A proline sits in a loop of the UPF0434 protein F4061_16460, a bacterial protein, offering a partner both a nonpolar ring to rest against and a backbone carbonyl to hydrogen-bond with. The run started from an 89-residue helical minibinder lying across this site. All structures and binding outcomes here came from a model, and none was measured.

Target sequence: MAIDPELLAILACPTCRTPVTLTAGGAGLRCAECRRVFPIQDEIPVMLMDEAIPEDAPADAADPGGPADSADPAGDDTPKP

Starting binder: SNPEANVLRAVYVMMERAAKIYGKEENPEVRESLRRLKRIVDRAEADPKFKFSAEDLIDIVRNFAKNFSPSLARKVLRYVRRLIKRAMQ

Computed backbone of the complex, before any changes:
């Protein structure tokens, strides 16, 4: 359920006027500058500042490095050999 | 916090980016459409009670979009209509 790539290419953050990119989960569009996420609802990119989600909701926090890498840094290392 | 200003600004920046991506920034019809919308945006940002006509916005966007492919024009108009409906309920 991605938005149309042709439409995506012309969307921009209403405040920063910068391009937006699809979030990893596909549920929103992130501004590269202010880092706000604009929701996609019913396949409509809601490019409205009043509806933008601030940097970072939990969903966006999951993007930067994946939960598995950071979830278990040292506590459970049971090396064998 | 004027919801109409938010819609108008979102549409304006989209049109501006489309003109840039497709090399239409110097096209007279594209420039005129951007100018018309910018004046409305400026009015809405300056006056919290300003109301725009959805029909006027759609007309500006339609005239703008005629300068692009039929596929893009259709997608842009559909998007703008749905955004207005979503924002101005």
């Amino acid at each position: 359920m991605a938005i149309d790539p042709e439409l995506l290419a012309i969307l921009a953050c209403p405040t920063c006027r910068t391009p937006v990119t699809l979030t990893a989960g596909g549920a929103g569009l992130r501004c590269a500058e202010c880092r706000r996420v604009f929701p996609i609802q019913d396949e409509i990119p809601v490019m409205l500042m009043d509806e933008a989600i601030p940097e970072d909701a939990p969903a966006d926090a999951a993007d930067p490095g994946g939960p598995a890498d950071s979830a278990d840094p040292a506590g459970d290392d049971t090396p064998k050999p | 916090s004027n919801p109409e200003a938010n819609v108008l600004r979102a549409v304006y920046v989209m049109m501006e980016r489309a003109a840039k991506i497709y090399g239409k920034e110097e096209n007279p019809e594209v420039r005129e459409s951007l100018r018309r919308l910018k004046r409305i945006v400026d009015r809405a940002e300056a006056d919290p009670k300003f109301k725009f006509s959805a029909e006027d916005l759609i007309d500006i966007v339609r005239n703008f979009a005629k300068n692009f492919s039929p596929s893009l024009a259709r997608k842009v108009l559909r998007y703008v209509r749905r955004l207005i409906k979503r924002a101005m309920q």

That proline, the target's P45, lay in a hydrophobic patch with L7, I10, L11, I44, M47 and L48, bordered by the acidic D4, E6, D42 and D50. The binder presented helices 1 and 4 to it. Each variant was compared with the parent, the best design up to that point.

R9→Y with V13→W, both in helix 1, was predicted to be damaging. The binder's R9 had rested on target P14, whereas the tyrosine found no lasting partner. V13 had fitted against target A12 and P14, and the tryptophan kept P14 but traded A12 for target R17. Two rings may have been too bulky for this loop, though neither was tested alone.

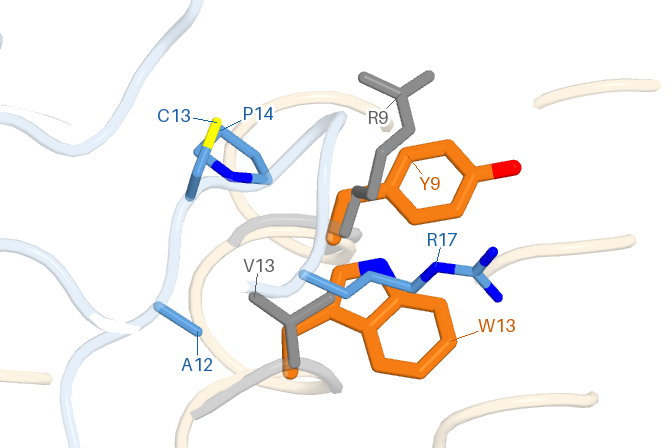
V13→W and R9→Y beside target A12, C13, P14 and R17, with old side chains in gray, new ones in orange and target residues in blue. Each close-up shows one of several predicted models, with close polar atoms joined by dashes; some don't hold up in repeat predictions, and the text doesn't count them.

R17→K in helix 1 with Y79→V in helix 4 was predicted to be tolerated, with no gain. The lysine kept the arginine's hydrogen bond to the target's A9 backbone and its contact with I10, added a bond to the L11 backbone and lost P19. Valine still touched target L7 and P45 but gave up L11, I44 and the tyrosine's bond to the P45 backbone. New contacts from the binder's R78, R82 and L83 may have compensated.

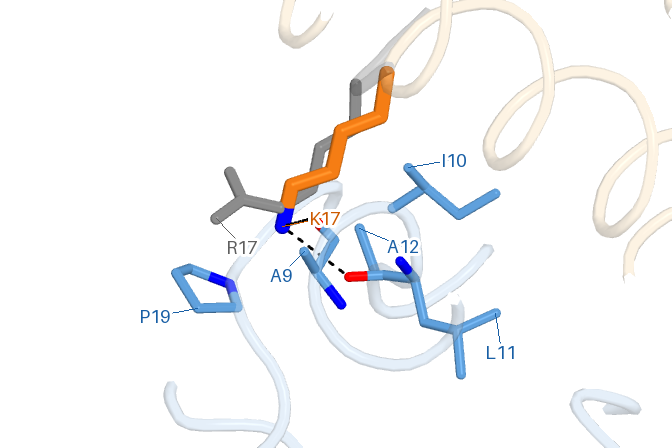
R17→K with target A9, I10, L11, A12 and P19.

For I21→K in helix 1 and V76→A in helix 4, the predicted effect was neutral. I21 had covered target A9 and I10, while the lysine reached only A9, and position 76 merely grazed I10 with either side chain. The binder's L72 picked up I10, and its R86 lost a salt bridge to target E51. Both swapped positions seemed peripheral.

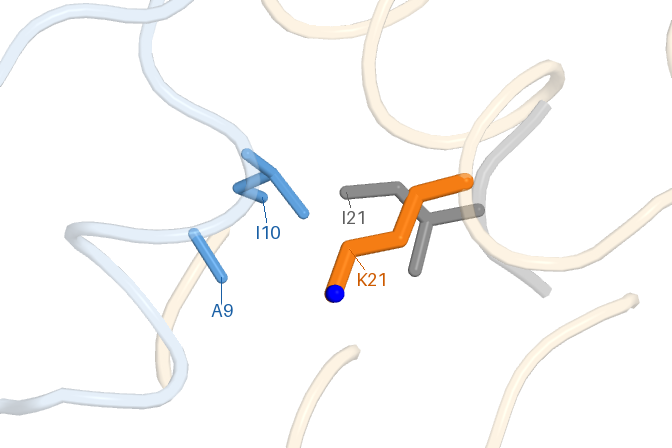
I21→K next to target A9 and I10.

L72→H with L83→W, both in helix 4, made the binder far less likely to bind, by the model. The leucines had lain against target E6 and L48 respectively, and afterwards the binder could not be placed reliably. A tryptophan could have crowded the L48 region, or histidine could have suited position 72 poorly, but there were no trustworthy contacts to settle it.

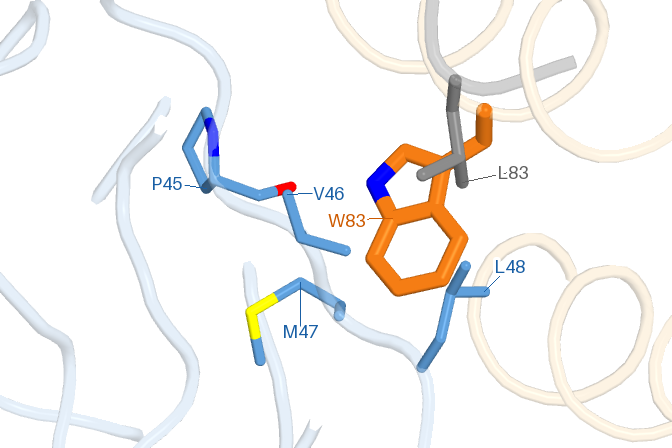
L83→W, with the variant overlaid on the parent's pose, near target P45, V46, M47 and L48.

A10→R in helix 1 together with L72→I was expected to hurt badly. Again the docking was uncertain. The binder's A10 had sat directly against target M47, where a long, charged side chain would plausibly be hard to accommodate. The β-branched isoleucine, replacing the leucine beside target E6, might also have contributed.

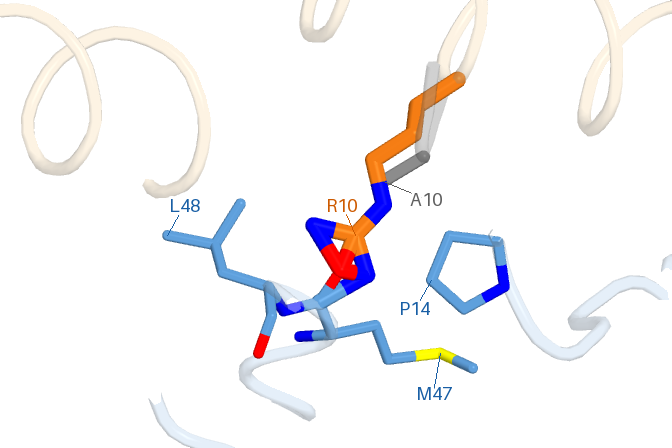
A10→R with target P14, M47 and L48.

V7→I and A18→Q, in helix 1, were predicted to be harmless but no improvement. Position 7 only brushed target L48 before and after, and glutamine met target I10 as alanine had, suggesting room for a longer side chain. The binder's R17 gained target A12, while its S71 and L72 let go of target E6.

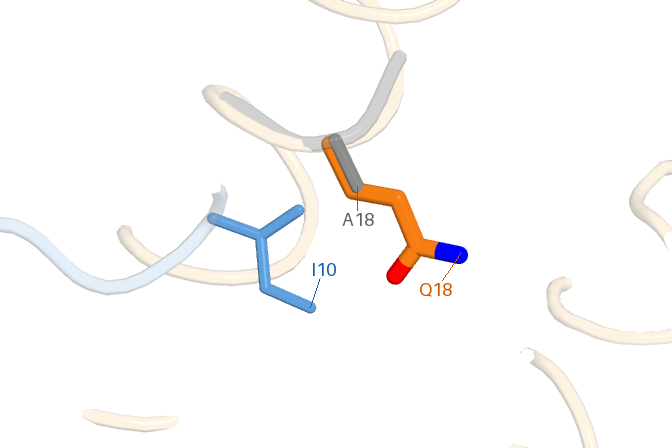
A18→Q beside target I10.

The single swap K75→E in helix 4 was expected neither to help nor to hurt. The lysine had formed salt bridges with target D4 and E6. Glutamate lost both and, still lying against D4, brought two negative charges together. The contacts alone would have suggested a penalty, but charge pairs at an edge may be screened by water.

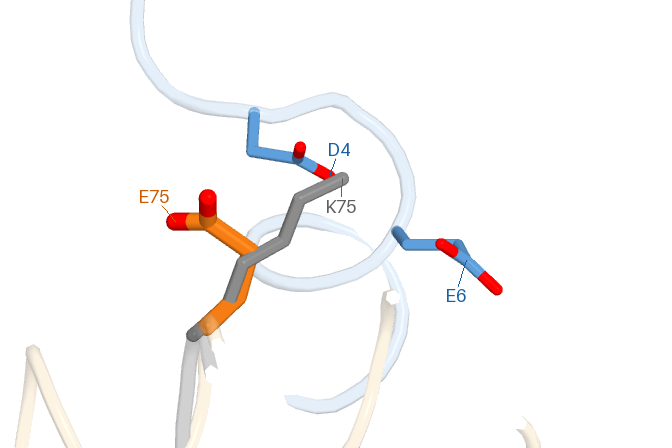
K75→E with target D4 and E6.

R9→M left the binder about as likely to bind, by the model. Methionine leaned on target P14 just as arginine had, so the contact probably relied on the flexible, nonpolar stem and had little need of the charge.

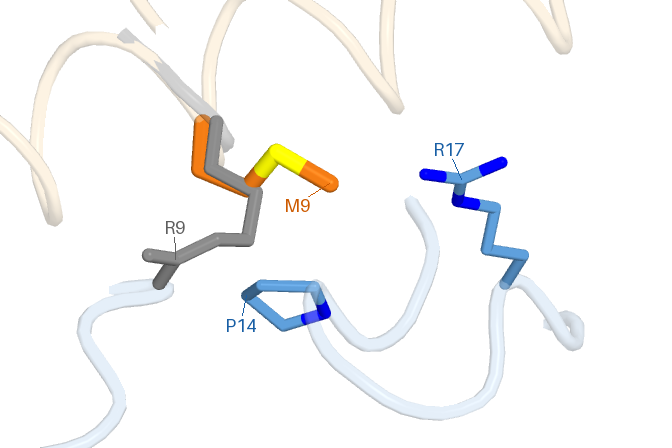
R9→M near target P14 and R17.

S69→G, in the loop before helix 4, with L72→K was predicted to make no real difference. The serine's faint contact with target E6 vanished, and the lysine lay against E6 as leucine had. Hydrogen bonds from binder N6 to target D50 and from binder S71 to target E6 also disappeared. Position 72 evidently did not require leucine.

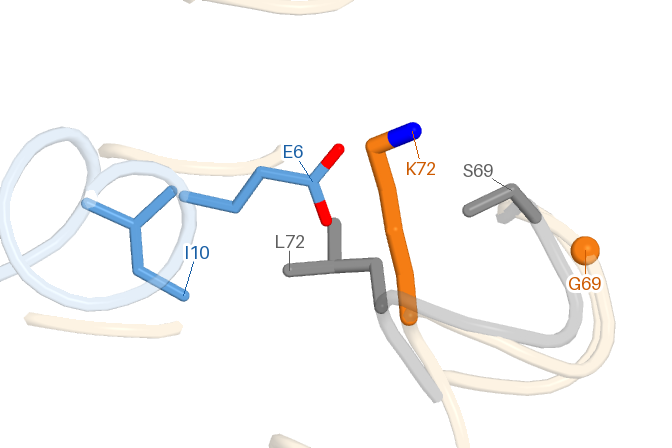
L72→K and S69→G with target E6 and I10.

N6→Q in helix 1 was predicted to be advantageous. Asparagine had made a hydrogen bond to target D50. Glutamine kept it, settled against D50 and also bonded to the backbone of M49 and D50. One extra methylene apparently brought the amide within reach of the main chain, and this variant became the parent.

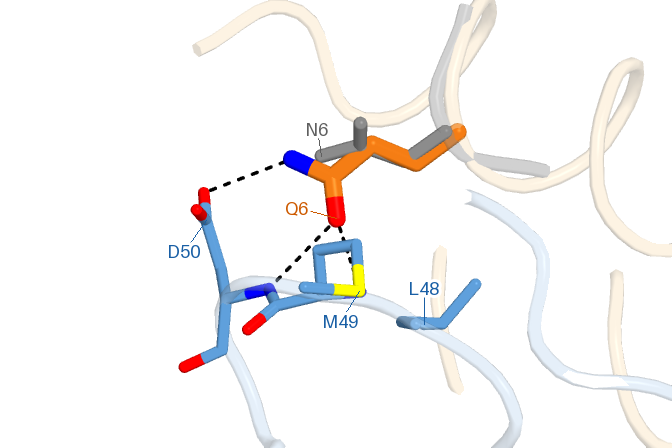
N6→Q beside target L48, M49 and D50.

Q6→N with E32→K in helix 2 had a negative predicted effect. Back at asparagine, position 6 retained only its bond to target D50, and position 32 had no stable target contact with either charge. Since the opposite swap at position 6 had been favorable alone, the shorter amide was the likelier cause. Q6 stayed.

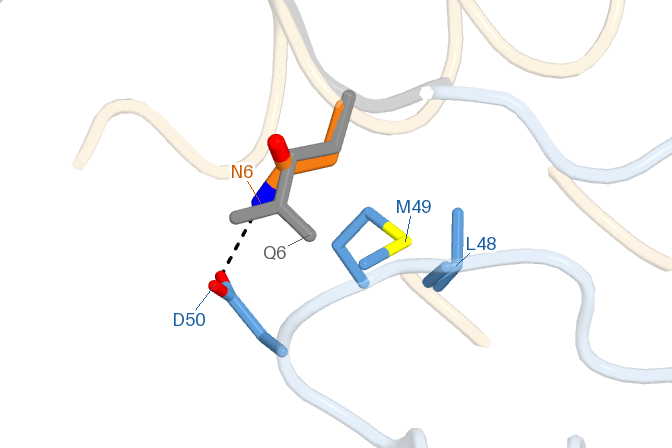
Q6→N with target L48, M49 and D50.

E4→H in helix 1 with Y79→W was expected to help. Position 4 stayed clear of the target throughout. The tryptophan preserved the tyrosine's contacts with target L7, L11 and P45 and its bond to the P45 backbone, while exchanging I44 for M47. An indole offers a broader nonpolar face and still carries a hydrogen-bond donor, which may have suited this patch, although the two swaps were not separated. Both were carried forward.

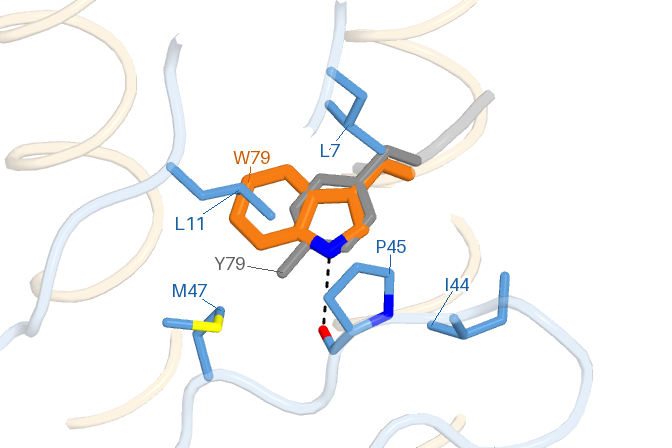
Y79→W among target L7, L11, I44, P45 and M47.

R9→W and A18→W were predicted to be tolerated, without benefit. The binder's R9 had touched target P14 and sat close to the like-charged target R17, whereas the tryptophan left P14 and lay against that arginine. W18 contacted target I10 as alanine had, and binder L72 also reached I10. Both positions apparently had space for bulk.

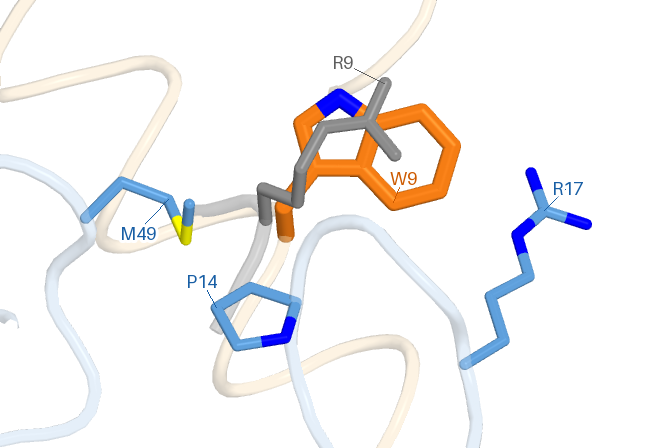
R9→W near target P14, R17 and M49.

R17→P with V76→A was predicted to be harmful. The binder's arginine had bonded to the target's A9 backbone and lain across I10 and P19, but proline only skimmed I10 and A12, and binder I21 lost target A9. Position 76 shifted from a marginal contact with target I10 to one with L7. As V76→A had appeared in a neutral variant earlier, suspicion fell on the proline, which has no donor and tends to distort helices.

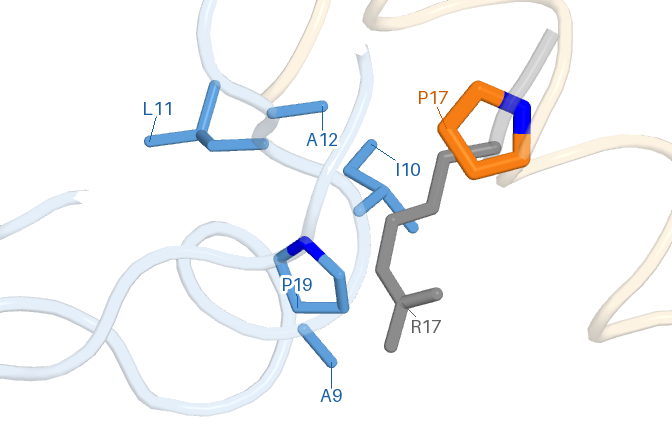
R17→P with target A9, I10, L11, A12 and P19.

With Q6→N and W79→Y, the binder was less likely to bind, by the model. The asparagine lost the glutamine's hydrogen bonds and hardly reached target L48 and D50. Tyrosine held the bond to the target's P45 backbone and went back from M47 to I44. The loss agreed with the earlier results at position 6, so it could not establish the tryptophan's own worth.

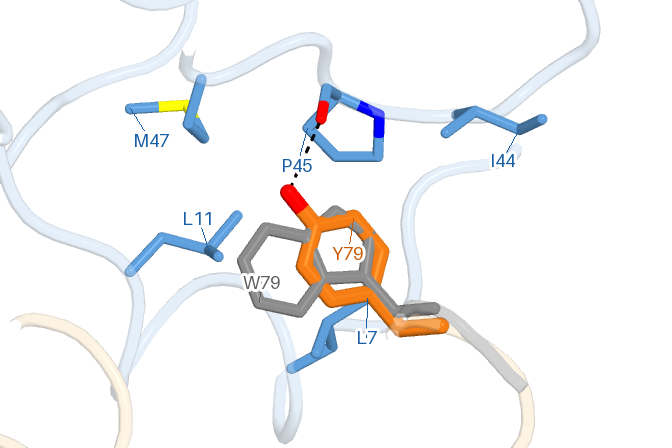
W79→Y among target L7, L11, I44, P45 and M47.

For S53→Y in a loop and A65→L in helix 3, the predicted effect was positive. Neither position made lasting contact with the target, before or after. Elsewhere, binder L83 gained target V46, binder I21 lost target A9, and binder R9 was no longer close to target R17. These shifts did not clearly explain the gain, and the larger side chains may have acted through the binder's own fold. Both swaps were kept.

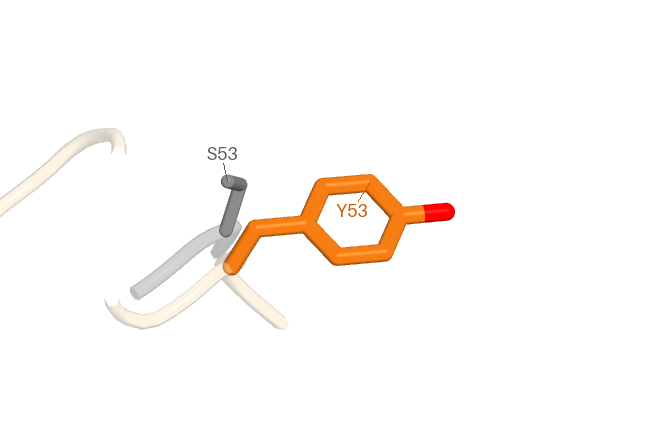
S53→Y, with no target residue near enough to be drawn.

That variant was the best overall, carrying E4→H, N6→Q, S53→Y, A65→L and Y79→W. It was far more likely to bind than the starting design, by the model, and its interface was predicted with confidence.

Final binder: SNPHAQVLRAVYVMMERAAKIYGKEENPEVRESLRRLKRIVDRAEADPKFKFYAEDLIDIVRNFLKNFSPSLARKVLRWVRRLIKRAMQ

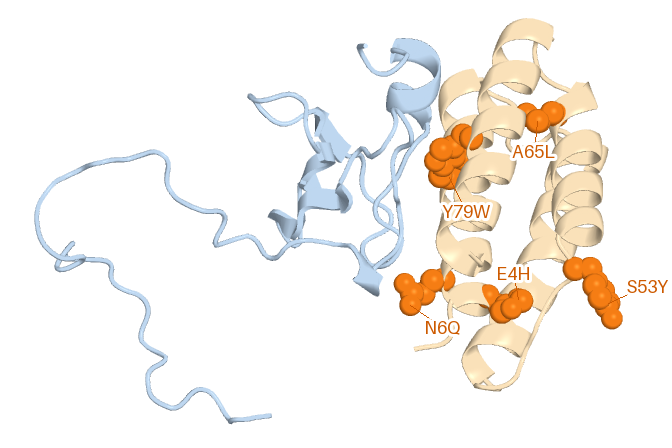
The final complex, with the target in pale blue, the binder in pale orange and the side chains that differ from the start as orange spheres.

The predictions favored a binder that covered the target's hydrophobic patch and hydrogen-bonded to the backbone around it. The clearest preference was glutamine over asparagine at binder position 6, long enough to reach the main chain of target M49 and D50. The best design placed tryptophan at 79, over target L7, L11, P45 and M47, though valine there had been tolerated alongside R17→K. Position 17 suited a long donor, arginine or lysine, directed at the target's A9 backbone. Compact nonpolar residues completed the fit, with binder A10 on target M47, V13 on A12 and P14, M14 on I10, and L83 on V46 and L48.

The edges were more forgiving, with binder positions 9, 18, 21 and 75 accepting quite different side chains. The predictions argued against proline at 17, against aromatic rings at 9 and 13 together, and most strongly against arginine at 10 or tryptophan at 83, with the caveat that each of those two came with a swap at 72.